Interviewer: A tyrosine on one of the target's helices lies against a proline and valines of the starting binder. The target is a small CPxCG-related zinc finger protein from Streptomyces, possibly just one domain of it, and the binder is a helical minibinder of 94 residues.

The target sequence: MRLPDEPVTGPRQKWVTGQCWRCDGTGLQVLWLGPALSEVHGYAPLYACEPCTRRLEELISAYNARRDIT

The starting binder: SNSPRSMAADLIKKLEAYAALSDDKEALKTGVRAGADVFKAIAEKVKDVDPELHRILSLLGGGSEIFAKKQDSNEALLQLIDSHLFIANIFARN

The two are predicted to dock like this:
């Protein structure tokens, strides 16, 4: 049984110690979101901490709410 | 013409189907490429309204496309499908 406040992750995802792509915090529990390709930084893994995955949800919700209103 | 919410919902169905074919490397690569294409398409829809979403989705779309071409490990492809599902579920729920 999953606790209500835990993030929903897939069977092959796990939290590891690393640096968050968004807040730049180090030594955090982060989740691999996938490989990223950037002209500036090249090909590299993209990691996010739990608060920044929640921030992603907030951004998406705000975008969707704006479209539903207008 | 589809909203990011509906595009993500459609992607979730495809990814779940492809992940069920876990021993079929070409099916898994097709799934990863489908996710890459959807993330790039959503990135373009949000480009002028939400630069942060545009940036992260563009980066993941590009990286995922290359990953699908170069990765020969079914487990690695499934890991990326799990990440695509994680992100797509956020879009579909909100």
């Amino acid at each position: 049984m999953r606790l209500p406040d835990e993030p929903v992750t897939g069977p092959r995802q796990k939290w590891v110690t690393g640096q968050c792509w968004r807040c730049d915090g180090t030594g955090l529990q982060v989740l691999w979101l996938g490989p990223a390709l950037s002209e500036v930084h090249g090909y590299a893994p993209l990691y996010a901490c739990e608060p920044c995955t929640r921030r992603l949800e907030e951004l998406i919700s705000a975008y969707n709410a704006r479209r539903d209103i207008t | 013409s589809n909203s990011p919410r509906s595009m993500a919902a459609d992607l979730i169905k495809k990814l779940e189907a492809y992940a069920a074919l876990s021993d079929d490397k070409e099916a898994l690569k097709t799934g990863v490429r489908a996710g890459a294409d959807v993330f790039k398409a959503i990135a373009e829809k949000v480009k002028d309204v939400d630069p942060e979403l545009h940036r992260i989705l563009s980066l993941l779309g590009g990286g995922s496309e290359i990953f699908a071409k170069k990765q020969d490990s079914n487990e690695a492809l499934l890991q990326l499908i799990d990440s695509h599902l994680f992100i797509a579920n956020i879009f579909a729920r909100n």

What kind of evidence are we discussing?

Designer: Every structure and binding outcome here is computed, with nothing measured. Each variant is compared with the parent sequence, meaning the best design so far.

Interviewer: Would you keep or drop P4T, in the binder's first helix?

Designer: Either would do; predicted binding doesn't shift, so the parent stays. Threonine retains the proline's contact with target Tyr63 and adds a hydrogen bond to Asn64, with no evident benefit.

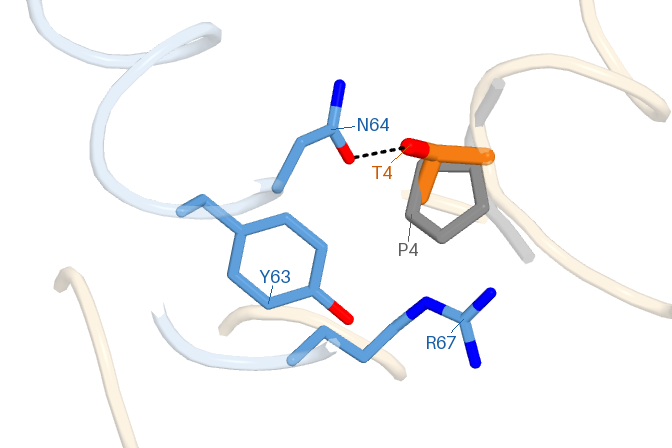
P4T beside target Tyr63, Asn64 and Arg67, with the old side chain gray, the new one orange and target residues blue. These views use one predicted model apiece and draw its polar contacts as dashes; some don't hold up in repeat predictions, and the text doesn't count them.

Interviewer: Could V46A, in the second helix, cost the binder some grip?

Designer: No, the modelled grip stays much as before, and we retain valine. Alanine still reaches target Tyr63, and binder Leu53 now meets that ring too, perhaps compensating for the smaller side chain.

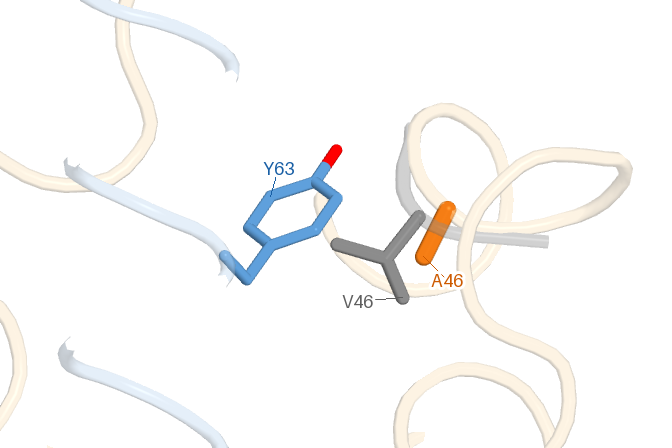
V46A with target Tyr63.

Interviewer: Following P4I, how does the binder compare with the parent sequence?

Designer: It is predicted to bind comparably, so proline remains. Isoleucine touches target Ile60 as well as Tyr63, but binder Ile90 loses Ile60. With threonine also tolerated, this position seems permissive.

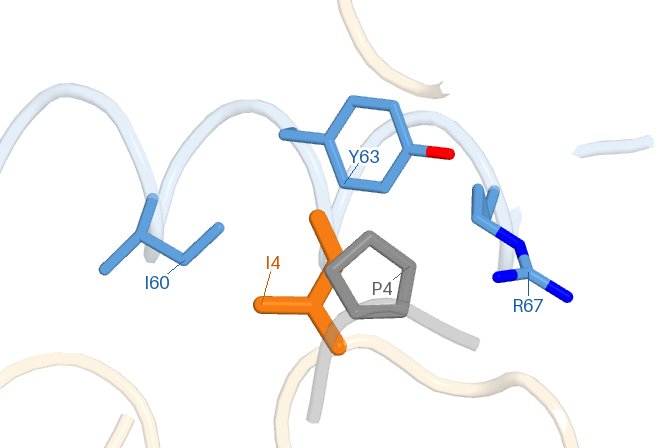
P4I with target Ile60, Tyr63 and Arg67.

Interviewer: What happens to binding with L59K, in the third helix?

Designer: It likely stays put, and the parent is unchanged. Lysine trades side-chain contact with target Ser38 for Leu37, while keeping Ala36 and the backbone hydrogen bond to Leu37. That bond needs no particular side chain, which may explain the tolerance.

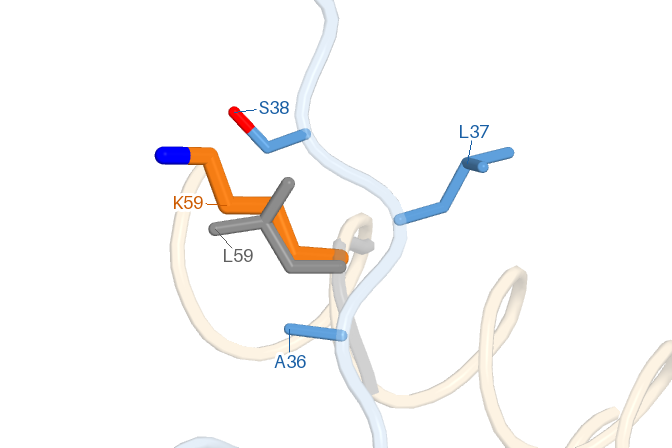
L59K with target Ala36, Leu37 and Ser38.

Interviewer: Would you keep or drop G63W, further along that helix?

Designer: Drop it; predicted binding suffers. Glycine only grazes the target strand from Pro35 to Leu37. Tryptophan presses against it, and binder Leu59 loses its backbone bond to Leu37 and its contacts with Ala36 and Ser38. The large ring probably props the helix away from the strand.

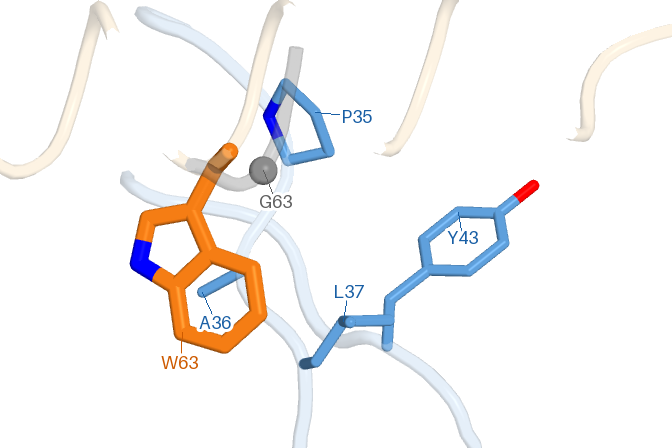
G63W with target Pro35, Ala36, Leu37 and Tyr43.

Interviewer: Could K45D, in the second helix, weaken the binder's hold?

Designer: No, the predicted hold tightens, and this becomes the parent sequence. Lysine hardly reaches target Tyr63, whereas aspartate lies against it, hydrogen-bonds to it and forms a salt bridge with Arg67. Binder Asn2 and Pro4 also engage Arg67. Reversing the charge plausibly suits this positive part of the target.

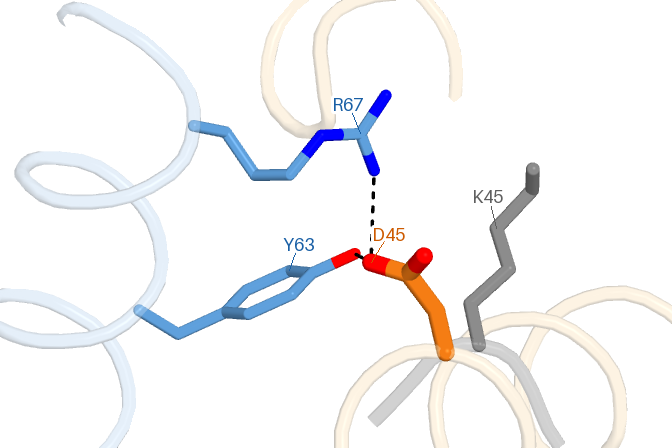
K45D with target Tyr63 and Arg67.

Interviewer: How does Q79W, in the fourth helix, compare with that parent?

Designer: Its computed binding is similar, so we carry on with glutamine. The original side chain only brushes target Arg12 and Trp32, while tryptophan rests on the loop at Pro7, Thr9 and Gly10. Binder Phe86 loses Pro7 and Thr53, so the gains and losses may cancel.

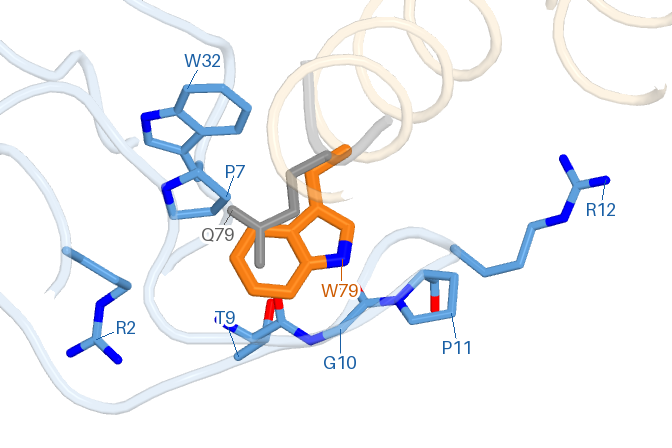
Q79W with target Pro7, Thr9, Gly10, Arg12 and Trp32.

Interviewer: What does L53M, in the third helix, do to binding?

Designer: It likely goes down, so leucine stays. Leucine spans target Leu59, Ile60 and Tyr63. Methionine holds the aliphatic residues but misses the tyrosine, as binder Ile42 now does too. Shape seems to matter here beyond hydrophobicity.

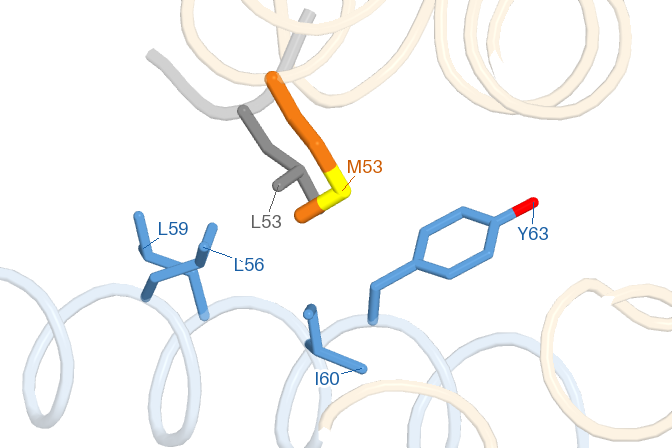
L53M with target Leu59, Ile60 and Tyr63.

Interviewer: Would you keep or drop F91L, near the end of the fourth helix?

Designer: Drop it; modelled binding weakens. Phenylalanine contacts target Ile60 and Tyr63, and its backbone hydrogen-bonds to Asn64. Leucine retains only Ile60, suggesting that the larger aromatic side chain is needed to span this patch.

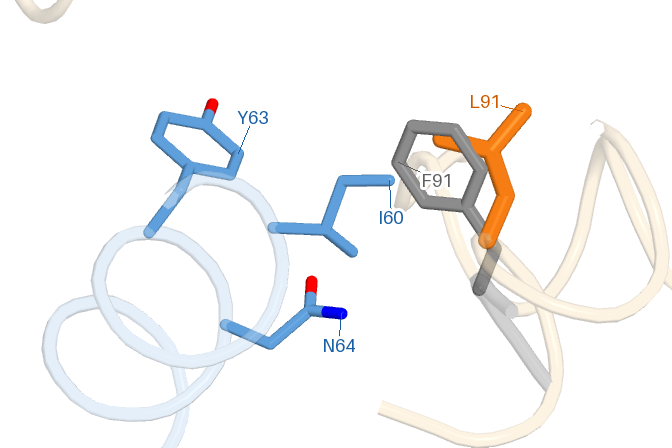
F91L with target Ile60, Tyr63 and Asn64.

Interviewer: Could E52P, in the third helix, cost some grip?

Designer: Yes, the predicted grip loosens, and the change is discarded. Glutamate forms salt bridges with target Arg22 and Arg55 and leans on the target's Leu59. Proline makes no lasting contact, and lacking a backbone amide hydrogen, it might also disturb the helix.

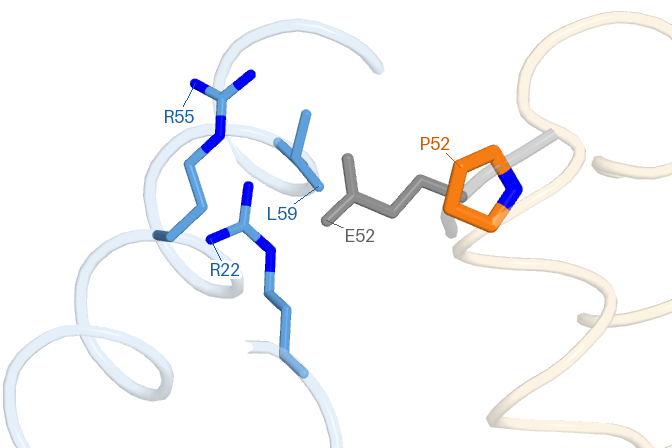
E52P with target Arg22, Arg55 and Leu59.

Interviewer: Following S83A, in the fourth helix, how does the binder compare?

Designer: It is predicted to bind better, making it the new parent sequence, with K45D retained. Alanine gives up serine's hydrogen bond to the backbone of target Trp32 but still sits against Leu33, and binder Ile90 gains Pro7. Alanine favors helices and is cheaper to bury than a hydroxyl, which may outweigh the lost bond.

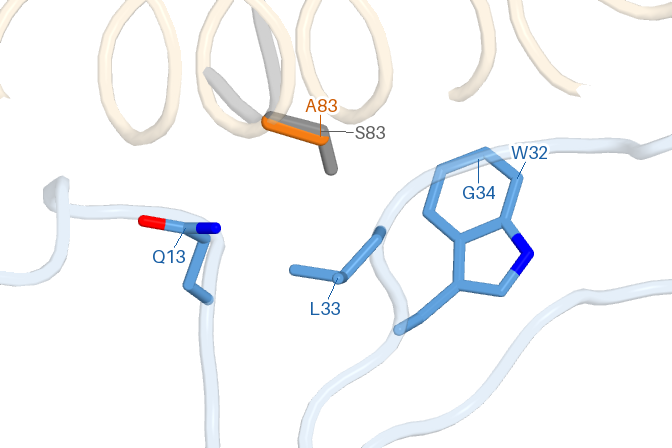
S83A with target Trp32, Leu33 and Gly34.

Interviewer: What happens to binding with I56F, in the third helix?

Designer: It likely holds steady, so isoleucine remains. Both side chains contact target Trp21 and Leu56. The ring also reaches Leu33 and Leu46, but binder Leu60 loses Leu33, so the packing may simply be redistributed.

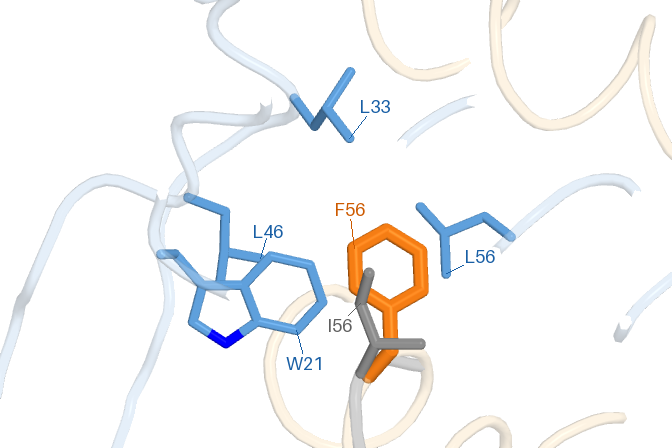
I56F with target Trp21, Leu33, Leu46 and Leu56.

Interviewer: Would you keep or drop I87Y, in the fourth helix?

Designer: Drop it; predicted binding suffers badly. Isoleucine just skims target Leu33 and Leu56. Tyrosine contacts both and hydrogen-bonds to the Leu33 backbone, yet binder Pro4, Ile42 and Leu53 lose contacts along the target's helix. Its bulk may wedge the surfaces apart.

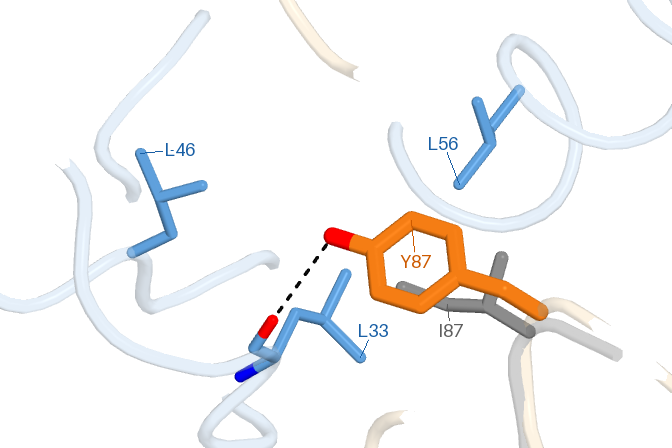
I87Y with target Leu33, Leu46 and Leu56.

Interviewer: Could E52M loosen the binder's hold?

Designer: Yes, the computed hold weakens, so glutamate stays. Methionine keeps target Leu59 and adds Trp21, but cannot form the salt bridges to Arg22 and Arg55. Hydrophobic contact appears a poor substitute for the charge.

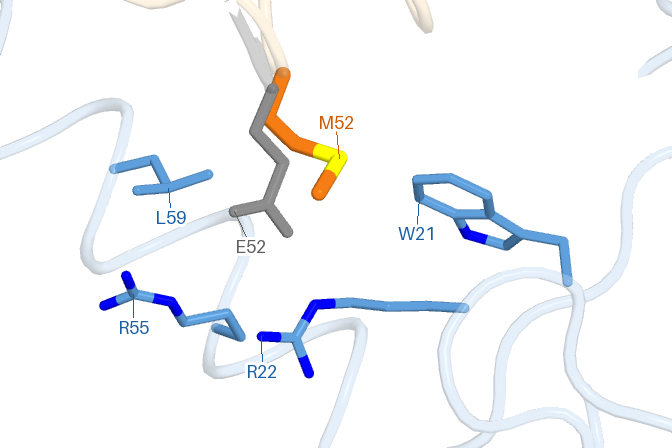
E52M with target Trp21, Arg22, Arg55 and Leu59.

Interviewer: How does L80M, in the fourth helix, compare with the parent sequence?

Designer: It is expected to bind worse and is set aside. Methionine keeps leucine's contacts with target Trp32 and Pro35 and adds Gly34, while binder Pro4 loses Asn64 some distance away. Those differences offer no clear explanation.

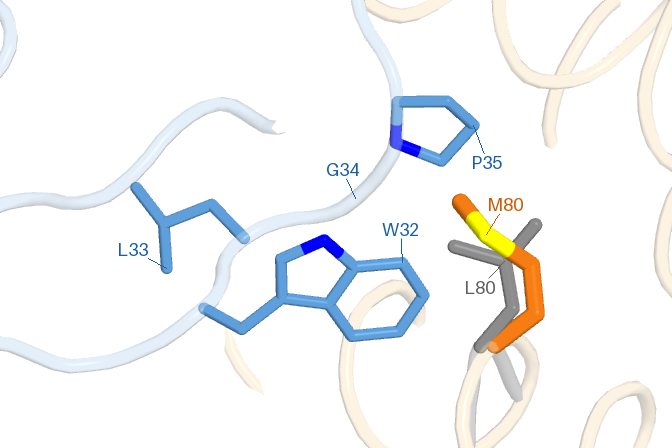
L80M with target Trp32, Gly34 and Pro35.

Interviewer: What becomes of binding with F86Y, on the same helix?

Designer: It likely stays level, and phenylalanine is retained. Either ring lies against target Pro7, Thr9, Leu31 and Leu33. Tyrosine loses Thr53, and its hydroxyl finds no hydrogen-bonding partner on the target, so the shared ring probably does the work.

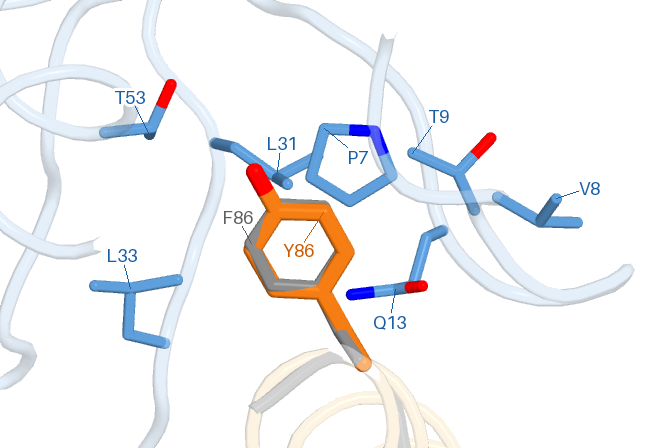
F86Y with target Pro7, Thr9, Leu31, Leu33 and Thr53.

Interviewer: Would you keep or drop E52T?

Designer: Drop it; predicted binding falls. Threonine touches target Trp21 and Leu59 but forms neither salt bridge. Proline, methionine and threonine differ widely yet all lack the negative charge, which points to the arginine pairing as glutamate's contribution.

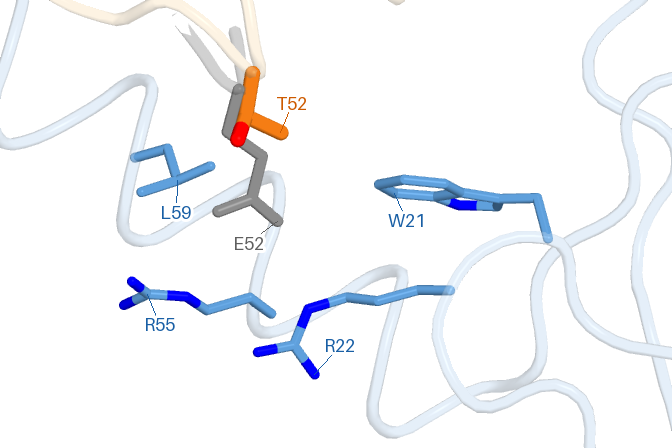
E52T with target Trp21, Arg22, Arg55 and Leu59.

Interviewer: Could L53I cost the binder some grip?

Designer: Yes, the modelled grip slackens, so leucine stays. Isoleucine keeps target Leu59 but exchanges Tyr63 for Ile60, and neighboring binder Glu52 loses its salt bridge to Arg55. Methionine also missed Tyr63, suggesting that leucine's shape is what reaches the ring.

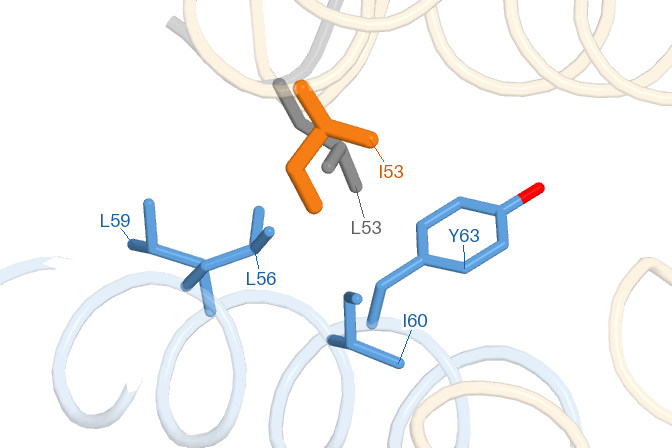
L53I with target Leu59, Ile60 and Tyr63.

Interviewer: Following L80N, how does the binder compare with the parent sequence?

Designer: It is predicted to bind better, and the change is carried forward. Asparagine contacts target Trp32 and Pro35 just as leucine does. Binder Gln79 gains Trp32, while the binder's Leu59, Asp82 and Ile90 give up contacts. Since methionine fares worse, a compact polar side chain may suit this spot, but the contacts don't establish why.

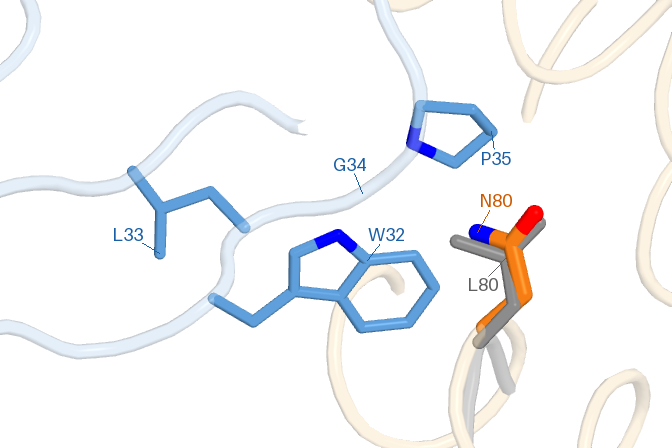
L80N with target Trp32, Gly34 and Pro35.

Interviewer: Which design comes out best overall?

Designer: The one combining K45D/S83A/L80N. It is predicted to bind far better than the starting design, and its interface is modelled with confidence.

Its sequence: SNSPRSMAADLIKKLEAYAALSDDKEALKTGVRAGADVFKAIAEDVKDVDPELHRILSLLGGGSEIFAKKQDSNEALLQNIDAHLFIANIFARN

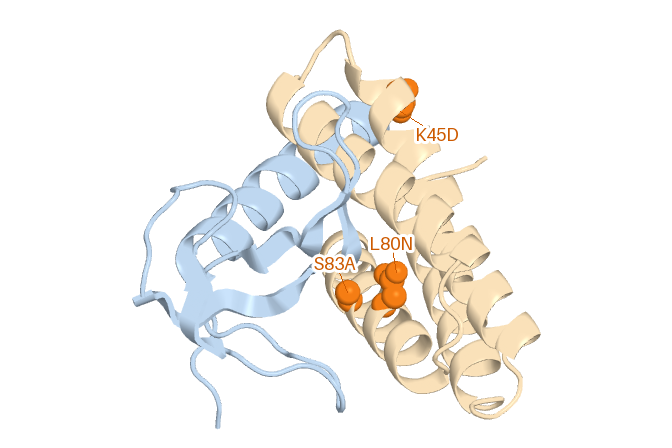
The final complex, with the target pale blue, the binder pale orange and side chains that differ from the start as orange spheres.

Interviewer: So what does this target want from a binder?

Designer: The predictions favor hydrophobic packing flanked by acidic residues. Binder Leu53 and Phe91 cover the target's helical patch of Leu59, Ile60 and Tyr63, and even similar hydrophobic replacements fare worse. Binder Asp45 pairs with target Arg67 and Tyr63, and binder Glu52 with Arg22 and Arg55. Binder Asp82 also pairs with target Arg12, though no variant tests it.

Along the target's strands, the models favor small side chains at binder positions 63 and 83, asparagine at 80 and an aromatic ring at 86, with the backbone bond from position 59 to target Leu37 intact. Binder positions 4, 46, 56, 59 and 79 tolerate the changes tried without a predicted gain. Avoid removing the charge at 52, putting methionine at 80, or forcing large rings into 63 and 87, where new local contacts come with losses elsewhere and weaker predicted binding.